# Shaping a minibinder against an IS200-like transposase domain

A phenylalanine set in a β-strand, with valines and histidines on nearby strands and charged loops at the margins, marks the site studied here. The target is a transposase IS200-like domain-containing protein, and the design is a 72-residue minibinder. All structures and binding effects described here come from computation, and none has been measured.

Target sequence: MEFKRLSNCVYHCEYHLVLVSKYRRKIFNEGIFAYFEIKLNEIRKHYPLIECKTVNHDKDHVHFLISVPPTMSVGSAVRIIKSNTARALKQKFPFLKELYWGTDGIWSDGYFATTVGINEQMIKQYIEQQGQEDTGQAKLALG

Starting binder: QARLSREARQAVRDLYAAFRRADGDDDDDDDDDLLQFLLELVERLRQKQGGVFAAVYNDDGEPIGVFFPAPQ

Computed backbone of the complex, before any changes:
């Protein structure tokens, strides 16, 4: 049976994302975080189905909620966020160019993503990942 | 408050270990503020929802797994 995407079900799918600065460098103060938040919110101008809500930070990591469309994996959204925010922060703050000279971006590899229990939406995301990438290992934990 | 299962905590530790390797951080402790933050975040979410927990992704966008077994 073909799986069909239900757009109404997915616009409420929320993930808590945690991104960590590369090398755990303590780069975030209030000013840098404020600019990061501005650039994070500007992503909607080019990707209107990526919504980010409630942003928090510490010196070496940021925590935010993200809502992604059913046609996009969380990984694709994270890649967009990482590349756009890293570019913007390095352009705005020259010391970040120096600190991360010779590396791609400002973010550590990998990311933590967790969701609040919308089982139907997670199942759909898992099924879409299986069909698109054929990587096959992920299993939903059902409580 | 209920604590995370052993398998769910291991999944969070695996993600934490990936951050440590990417960081080159030589701080050796289970008391790292980032690890404690991640554990508490997942615990808080589990308490709000009785059900499915996190997917862990690598930077290629591949889902690595979700490991939150049923409570005993």
């Amino acid at each position: 049976m073909e799986f069909k995407r239900l757009s109404n079900c997915v616009y409420h799918c929320e993930y808590h994302l945690v991104l960590v600065s590369k090398y755990r460098r303590k780069i975030f103060n209030e000013g840098i975080f404020a600019y990061f938040e501005i650039k994070l919110n500007e992503i909607r101008k080019h990707y209107p189905l990526i919504e980010c809500k409630t942003v928090n930070h510490d010196k070496d990591h940021v925590h935010f909620l993200i809502s992604v469309p059913p046609t996009m994996s969380v990984g694709s959204a994270v890649r967009i966020i990482k590349s756009n925010t890293a570019r913007a922060l390095k352009q705005k703050f020259p010391f970040l160019k120096e600190l991360y000279w010779g590396t791609d971006g400002i973010w550590s590899d990998g990311y933590f993503a967790t969701t609040v229990g919308i089982n139907e939406q997670m199942i759909k995301q898992y099924i879409e990942q299986q069909g698109q990438e054929d990587t096959g290992q992920a299993k939903l934990a059902l409580g | 408050q209920a604590r995370l299962s052993r398998e769910a905590r291991q999944a969070v530790r695996d993600l934490y270990a990936a951050f440590r390797r990417a960081d080159g951080d030589d701080d050796d402790d289970d008391d790292d503020d980032l690890l404690q933050f991640l554990l508490e975040l997942v615990e808080r979410l589990r308490q709000k929802q009785g059900g499915v927990f996190a997917a862990v992704y690598n930077d290629d966008g591949e889902p690595i797994g979700v490991f939150f077994p049923a409570p005993q």

In the starting model, binder helices 1 and 2 cover a patch formed by the target's Val18, Val20 and Phe112. Binder strand 1 pairs with the target at Ala113, while the binder's Asp32 and Asp59 form salt bridges with target Arg24 and Lys82, respectively. Each trial mutates the current lead, initially this starting design, and is compared with it.

## 1. Y57F

Binder Tyr57, on strand 1, rests against target Tyr111 and Ala113. Removing its hydroxyl is predicted to be neutral, and the starting design remains the lead. Phe57 keeps both contacts and shows a backbone hydrogen bond to Tyr111, so the hydroxyl appears dispensable.

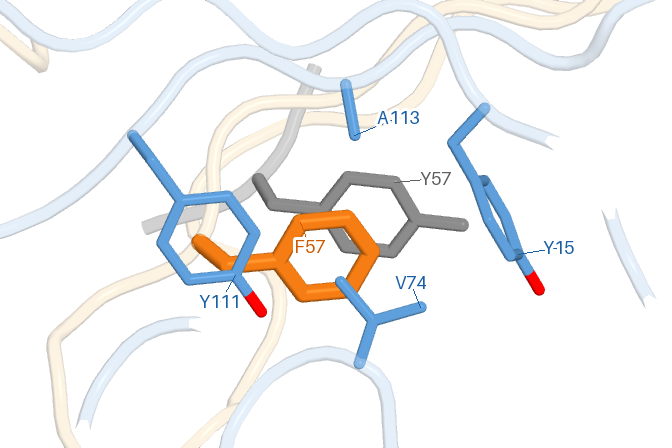
Y57F near target Tyr111 and Ala113, with the old side chain in gray, the new one in orange and target residues in blue. Each close-up shows one of several predicted models, with close polar atoms joined by dashes; the text follows the consensus of the predictions, so the two can differ.

## 2. G51D

Gly51 lies in the binder loop before strand 1 and has no lasting contact with the target. With aspartate here, predicted affinity rises, and the variant becomes the current lead. Asp51 and binder Pro69 now meet target Ile118, and binder Phe19 and Phe68 reach target Gly110 and Tyr126, respectively, although binder Asp23 loses a hydrogen bond. No new salt bridge appears, so the gain may reflect a small resettling of the interface.

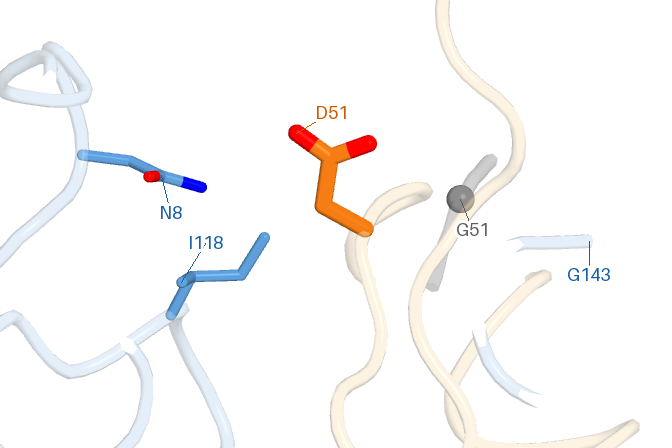
G51D with target Asn8, Ile118 and Gly143.

## 3. A22K/E62Q

Ala22, in binder helix 1, grazes target Asp109, while the loop residue Glu62 makes no consistent contact. The pair ranks far worse and is dropped. No reliable bound structure emerges. Lysine beside an aspartate looks attractive on paper, but the contacts neither explain the loss nor show which mutation causes it.

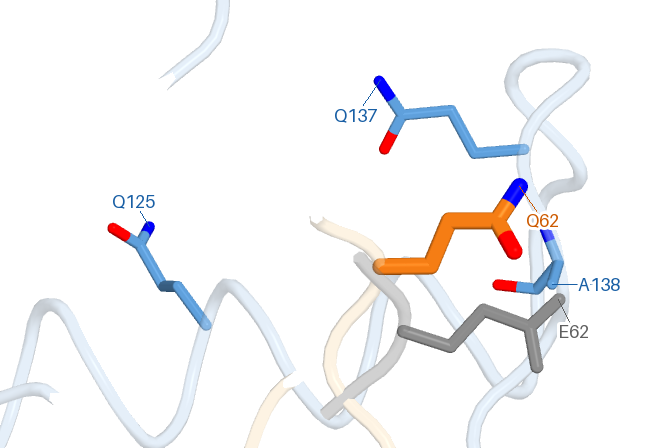
E62Q with target Gln125, Gln137 and Ala138.

## 4. L45R/E62Q

The same change at the binder's noncontacting Glu62 now accompanies a mutation of Leu45, which leans from helix 2 onto target His16 and Thr114. Predicted affinity falls sharply, and the lead is unchanged. The binding mode becomes uncertain. Forcing a charged arginine into a leucine's place could be costly, but E62Q is common to this trial and the previous one and may also be responsible.

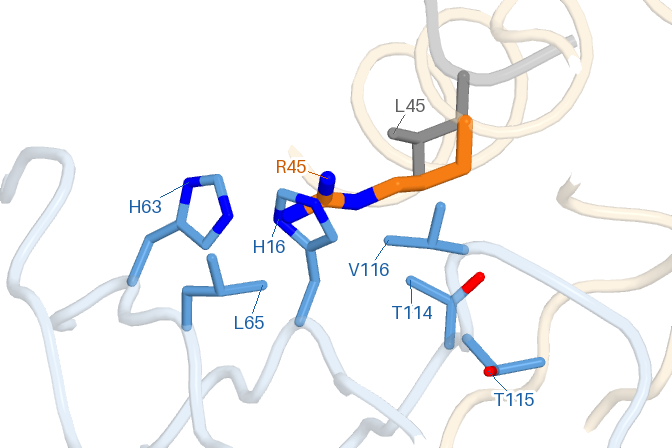
L45R overlaid on the lead's pose, with target His16, His63, Thr114 and Val116.

## 5. R20P/V42E

Binder Arg20, in helix 1, sits near the like charge of target Arg24, and Val42, in helix 2, brushes target Phe112. Together the mutations are predicted to be strongly deleterious and are discarded. The model cannot place the binder dependably. Proline may disrupt the helix, and glutamate may bring charge too close to a nonpolar patch, but their effects cannot be separated.

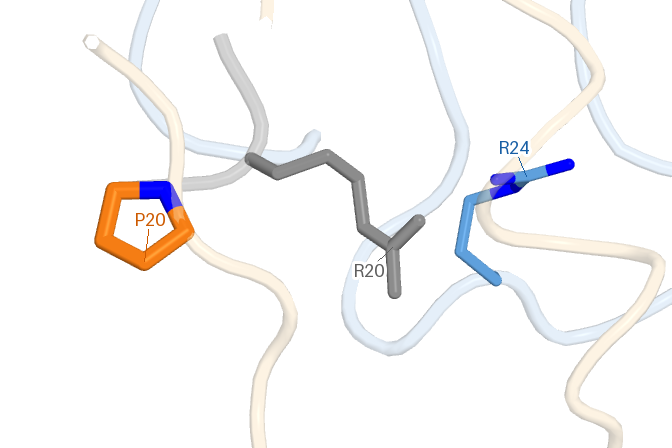
R20P overlaid on the lead's pose, beside target Arg24.

## 6. D32E

Asp32, in the loop before binder helix 2, forms the salt bridge with target Arg24. When it is lengthened by a methylene group, the modelled interaction gets weaker, so aspartate stays. The variant has no trustworthy pose. Since the charge is preserved, the reach or local conformation of aspartate probably matters.

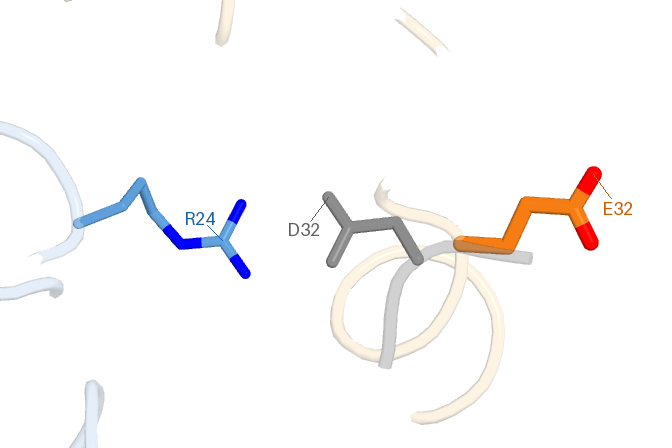
D32E beside target Arg24.

## 7. G65R

Gly65, on binder strand 2, makes only glancing contact with target Gln137. Predicted affinity is much lower with arginine, which is not retained. No convincing complex is obtained. A long side chain may not fit where glycine had none, either against the target or within the binder's own fold.

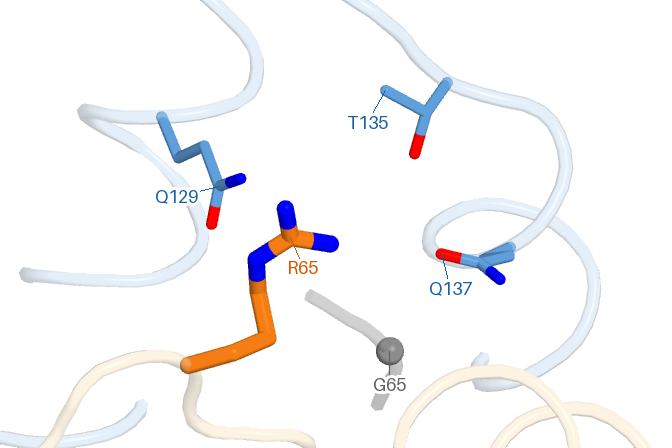
G65R overlaid on the lead's pose, with target Gln129, Thr135 and Gln137.

## 8. E7H/F68Y

Binder Glu7, in helix 1, has no regular target partner, whereas the loop residue Phe68 lies against target Ile123 and Tyr126. Predicted affinity is essentially unchanged, and the lead stands. His7 also finds no partner, while Tyr68 moves to target Leu140 and Ala141. This end of the binder seems able to trade one set of contacts for another at little cost.

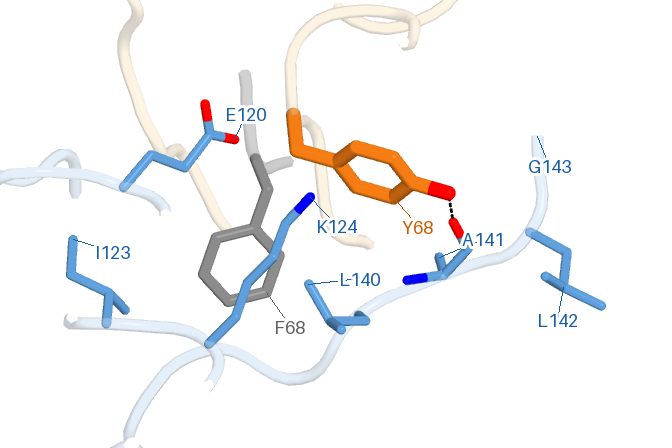
F68Y with target Ile123, Leu140 and Ala141.

## 9. R20G

Binder Arg20, close to target Arg24, is now mutated alone. The variant ranks far worse and is set aside. Its placement on the target is unresolved, even though a possible charge repulsion has been removed. Glycine and proline both favor helices poorly, so a destabilized helix 1 would fit this result and that of trial 5.

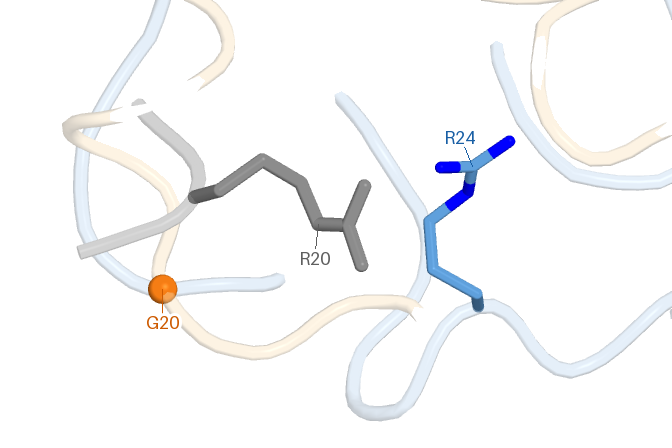
R20G overlaid on the lead's pose, beside target Arg24.

## 10. L38V

Leu38 extends from binder helix 2 to target Phe112. On shortening it to valine, the modelled interaction gets much weaker, and leucine is kept. The prediction yields no dependable bound arrangement. Valine is still nonpolar, but it probably cannot reach the ring as well, and its β-branch is less suited to a helix.

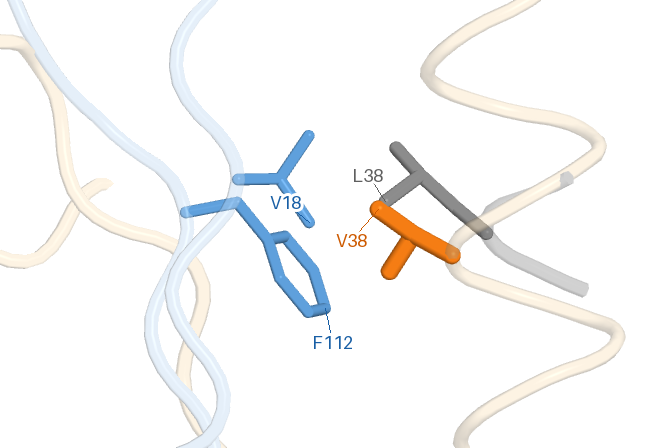
L38V overlaid on the lead's pose, with target Val18 and Phe112.

## 11. D33E

Asp33, at the start of binder helix 2, lies near another acid, target Asp58. Glutamate is predicted to be neutral and is not adopted. The like charges remain neighbors, and small contact changes elsewhere apparently balance out. The extension that was unfavorable at position 32 is tolerated here, perhaps because there is no salt bridge to disturb.

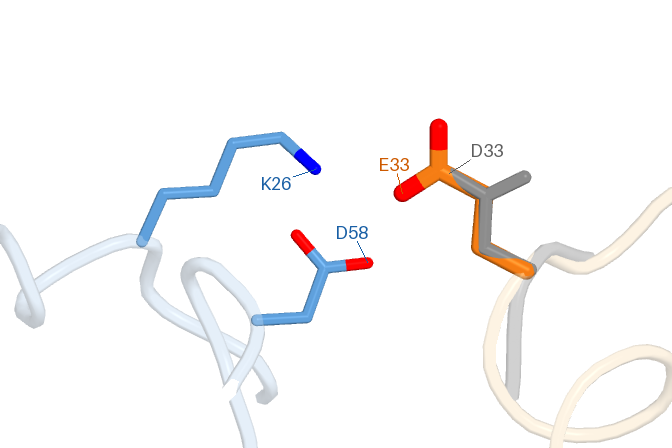
D33E with target Lys26 and Asp58.

## 12. F19W

Phe19, in binder helix 1, contacts target Val20 and Gly110 in the current lead. With tryptophan, predicted affinity rises sharply, and this variant takes over as lead. Trp19 keeps those partners, adds target Val18, Tyr111 and Phe112, and hydrogen-bonds to the backbone of Asp109. Binder Leu34, Leu38 and Val42 also gain contacts. The larger indole probably fills the nonpolar patch more completely while offering an NH donor that phenylalanine lacks.

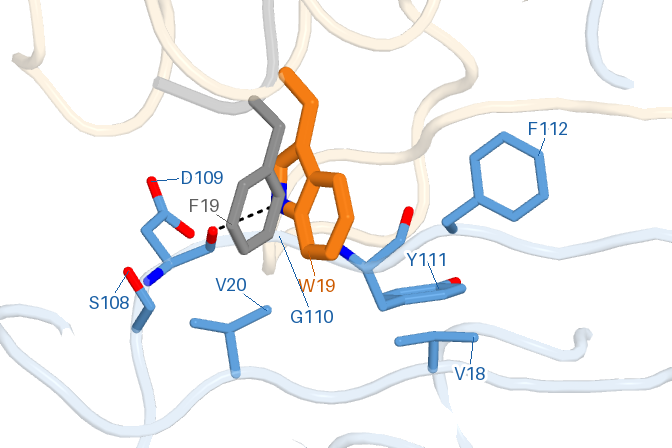
F19W with target Val18, Val20, Asp109, Gly110, Tyr111 and Phe112.

## 13. V52Y/A55T

The binder loop residue Val52 skims target Thr114, Thr115 and Val116, and Ala55 pairs its backbone with target Ala113. The double mutant ranks far worse and goes no further. Tyr52 makes only light contact, while Thr55 keeps the backbone bond and reaches target Tyr126. However, binder Trp19, Leu41 and Val42 lose their respective contacts with target Val18, Thr114 and Phe112. Added bulk at one or both positions may loosen the seating of the helices.

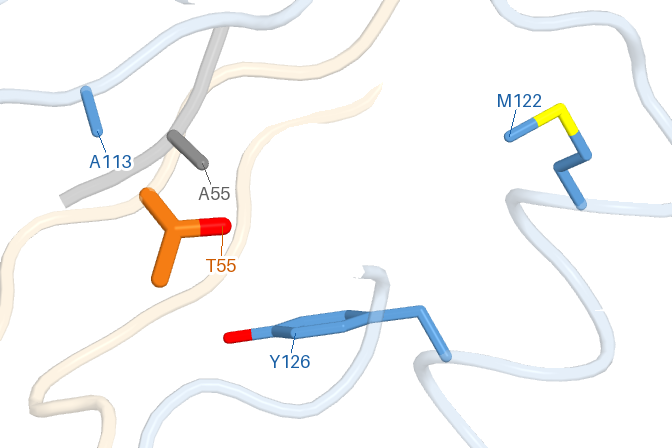
A55T with target Ala113, Met122 and Tyr126.

## 14. F68I/A70P

Near the binder's C-terminus, Phe68 now touches target Ile123 and Leu140, and Ala70 just reaches Ala141. Predicted affinity holds about level, leaving the lead in place. Neither new residue maintains a target contact, and binder Trp19 slips from target Val18. As in trial 8, the contacts of this tail appear to contribute little.

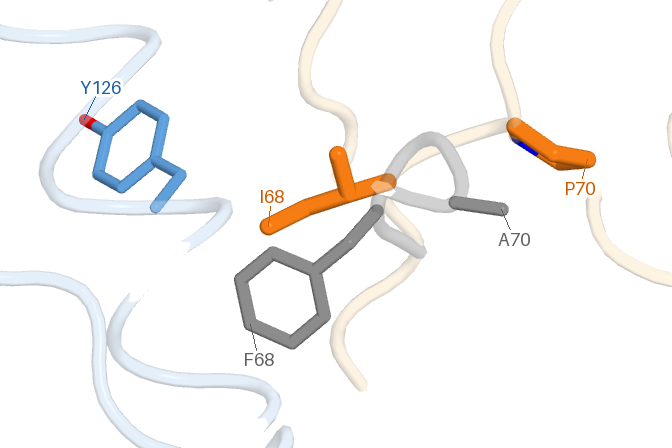
F68I/A70P near target Tyr126, with the earlier binder overlaid on the new pose.

## 15. Y57V/V66E

Binder Tyr57 has a backbone bond to target Tyr111 and lies against both that residue and Ala113. Val66, on binder strand 2, touches target Tyr126. Predicted affinity is higher for the pair, and both mutations enter the lead. Val57 preserves the bond and contact with Tyr111 and exchanges Ala113 for target Leu142, while Glu66 has no stable partner. Valine's preference for strands may help, but the contacts offer no clear explanation, and neither mutation is tested alone.

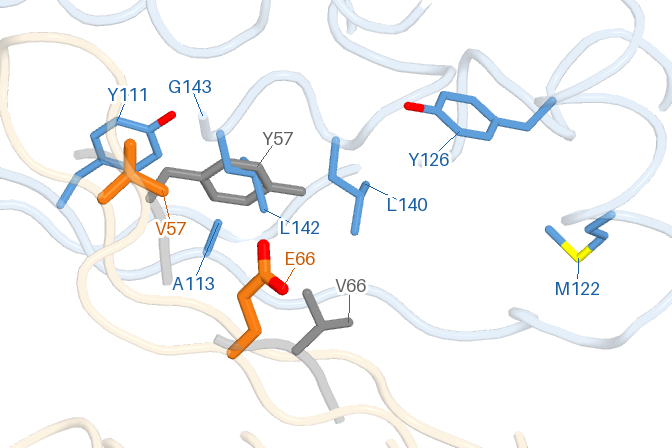
Y57V/V66E with target Tyr111, Ala113, Tyr126 and Leu142.

## 16. A22L/D23N

In binder helix 1, Ala22 now lacks a persistent contact, and Asp23 touches and hydrogen-bonds to target Ser108. The combination is predicted to be beneficial and becomes the current lead. Leu22 rests on target Asp109, while Asn23 contacts Ser108 and Asp109 and bonds to the latter's backbone. Binder Leu15 also regains target Phe112. Added contact and the removal of a negative charge near Asp109 are both plausible causes, so the credit belongs to the pair.

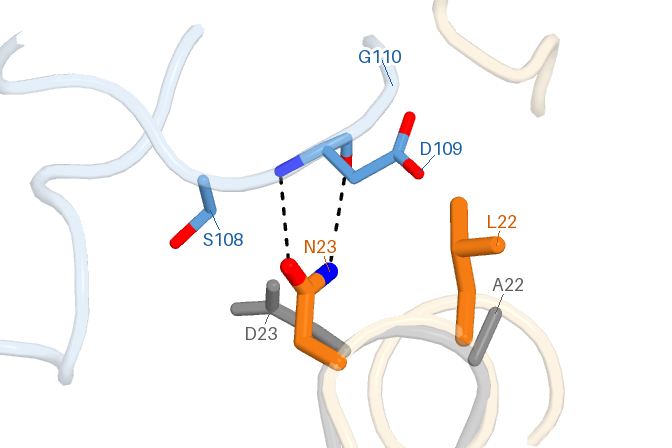
A22L/D23N with target Ser108, Asp109 and Gly110, the earlier binder overlaid on the new pose.

## 17. L34G/K48N

Leu34, in binder helix 2, sits against target Val20, Arg24 and His61, whereas the loop residue Lys48 has no sustained contact. Predicted affinity falls steeply, and neither mutation is kept. Gly34 only grazes Arg24, and Asn48 remains unengaged. The binder shifts, with its Trp19 leaving target Val18 and Gly110 and its Leu15 leaving Phe112. Loss of the leucine side chain is the likelier cause, although it is not isolated.

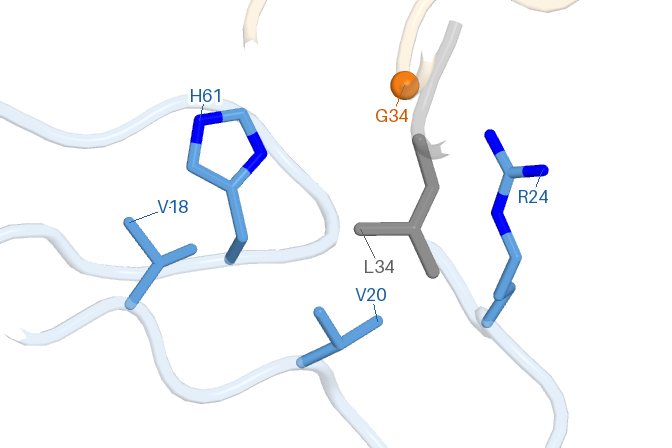
L34G with target Val18, Val20, Arg24 and His61.

## 18. D33P

Binder Asp33 still lies close to the like charge of target Asp58. With proline, the modelled interaction is about as strong as before, and the lead does not change. Pro33 makes only slight contact with Asp58. Proline is often accepted at the start of a helix, and the result suggests, together with D33E, that this charge pairing costs little.

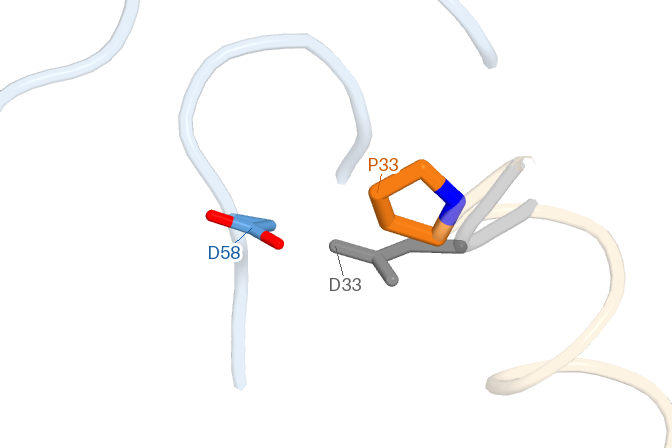
D33P beside target Asp58.

## 19. W19H/N58D

Binder Trp19 spans the patch from target Val18 to Phe112 and bonds to the Asp109 backbone. Asn58, in a binder loop, lightly contacts target Asp109, Gly110 and Tyr111. The variant ranks far worse and is not carried forward. No credible pose remains. The smaller, more polar histidine probably covers the patch poorly, as trial 12 would suggest, but the new acid near Asp109 could also contribute.

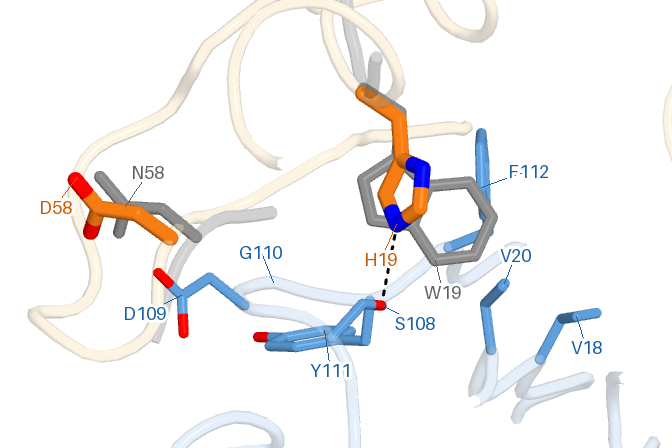
W19H/N58D with target Val18, Val20, Asp109, Tyr111 and Phe112.

## The resulting design and what the target favors

The best design is the lead from trial 16, carrying F19W/A22L/D23N/G51D/Y57V/V66E. It ranks far better than the starting design, and its interface is predicted with confidence.

Final binder: QARLSREARQAVRDLYAAWRRLNGDDDDDDDDDLLQFLLELVERLRQKQGDVFAAVVNDDGEPIGEFFPAPQ

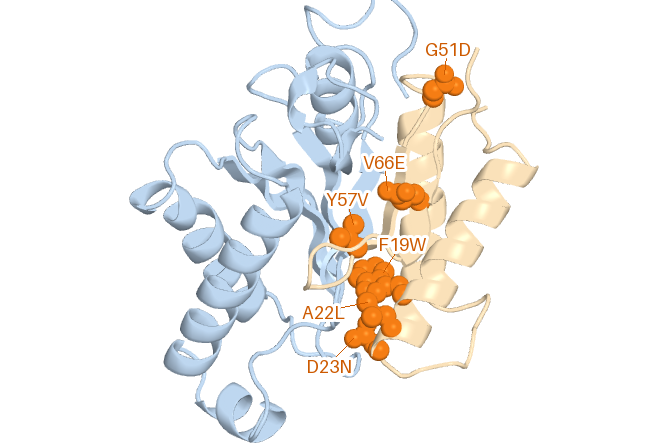
The final complex, with the target in pale blue, the binder in pale orange and side chains that differ from the start as orange spheres.

The predictions favor thorough nonpolar coverage of target Val18, Val20 and Phe112. Tryptophan at binder position 19 gives the clearest gain, combining a broad ring with a hydrogen bond to the target backbone. Leucine is preferred to valine at position 38, and Leu34 appears to support the same patch. Binder Leu15, Phe37, Leu41, Val42 and Leu45 complete the helical face.

Alongside it, binder Phe53, Ala55 and Val57 pair through their backbones with target Thr115, Ala113 and Tyr111, respectively. Position 57 needs no aromatic ring, at least in the company of Glu66. At the rim, the models favor binder Asp32 opposite target Arg24, Leu22 with Asn23 beside target Asp109, and aspartate at position 51. Binder Asp59 keeps its salt bridge to target Lys82, although its importance is untested.

The predictions argue against shrinking the central nonpolar side chains, placing glycine or proline at binder position 20, lengthening Asp32, enlarging positions 52 and 55 together, or replacing Gly65 with arginine. Charges at positions 42 and 45 are suspect, though tested only in pairs. Binder positions 7, 33, 68 and 70 accept the substitutions tried with little predicted effect.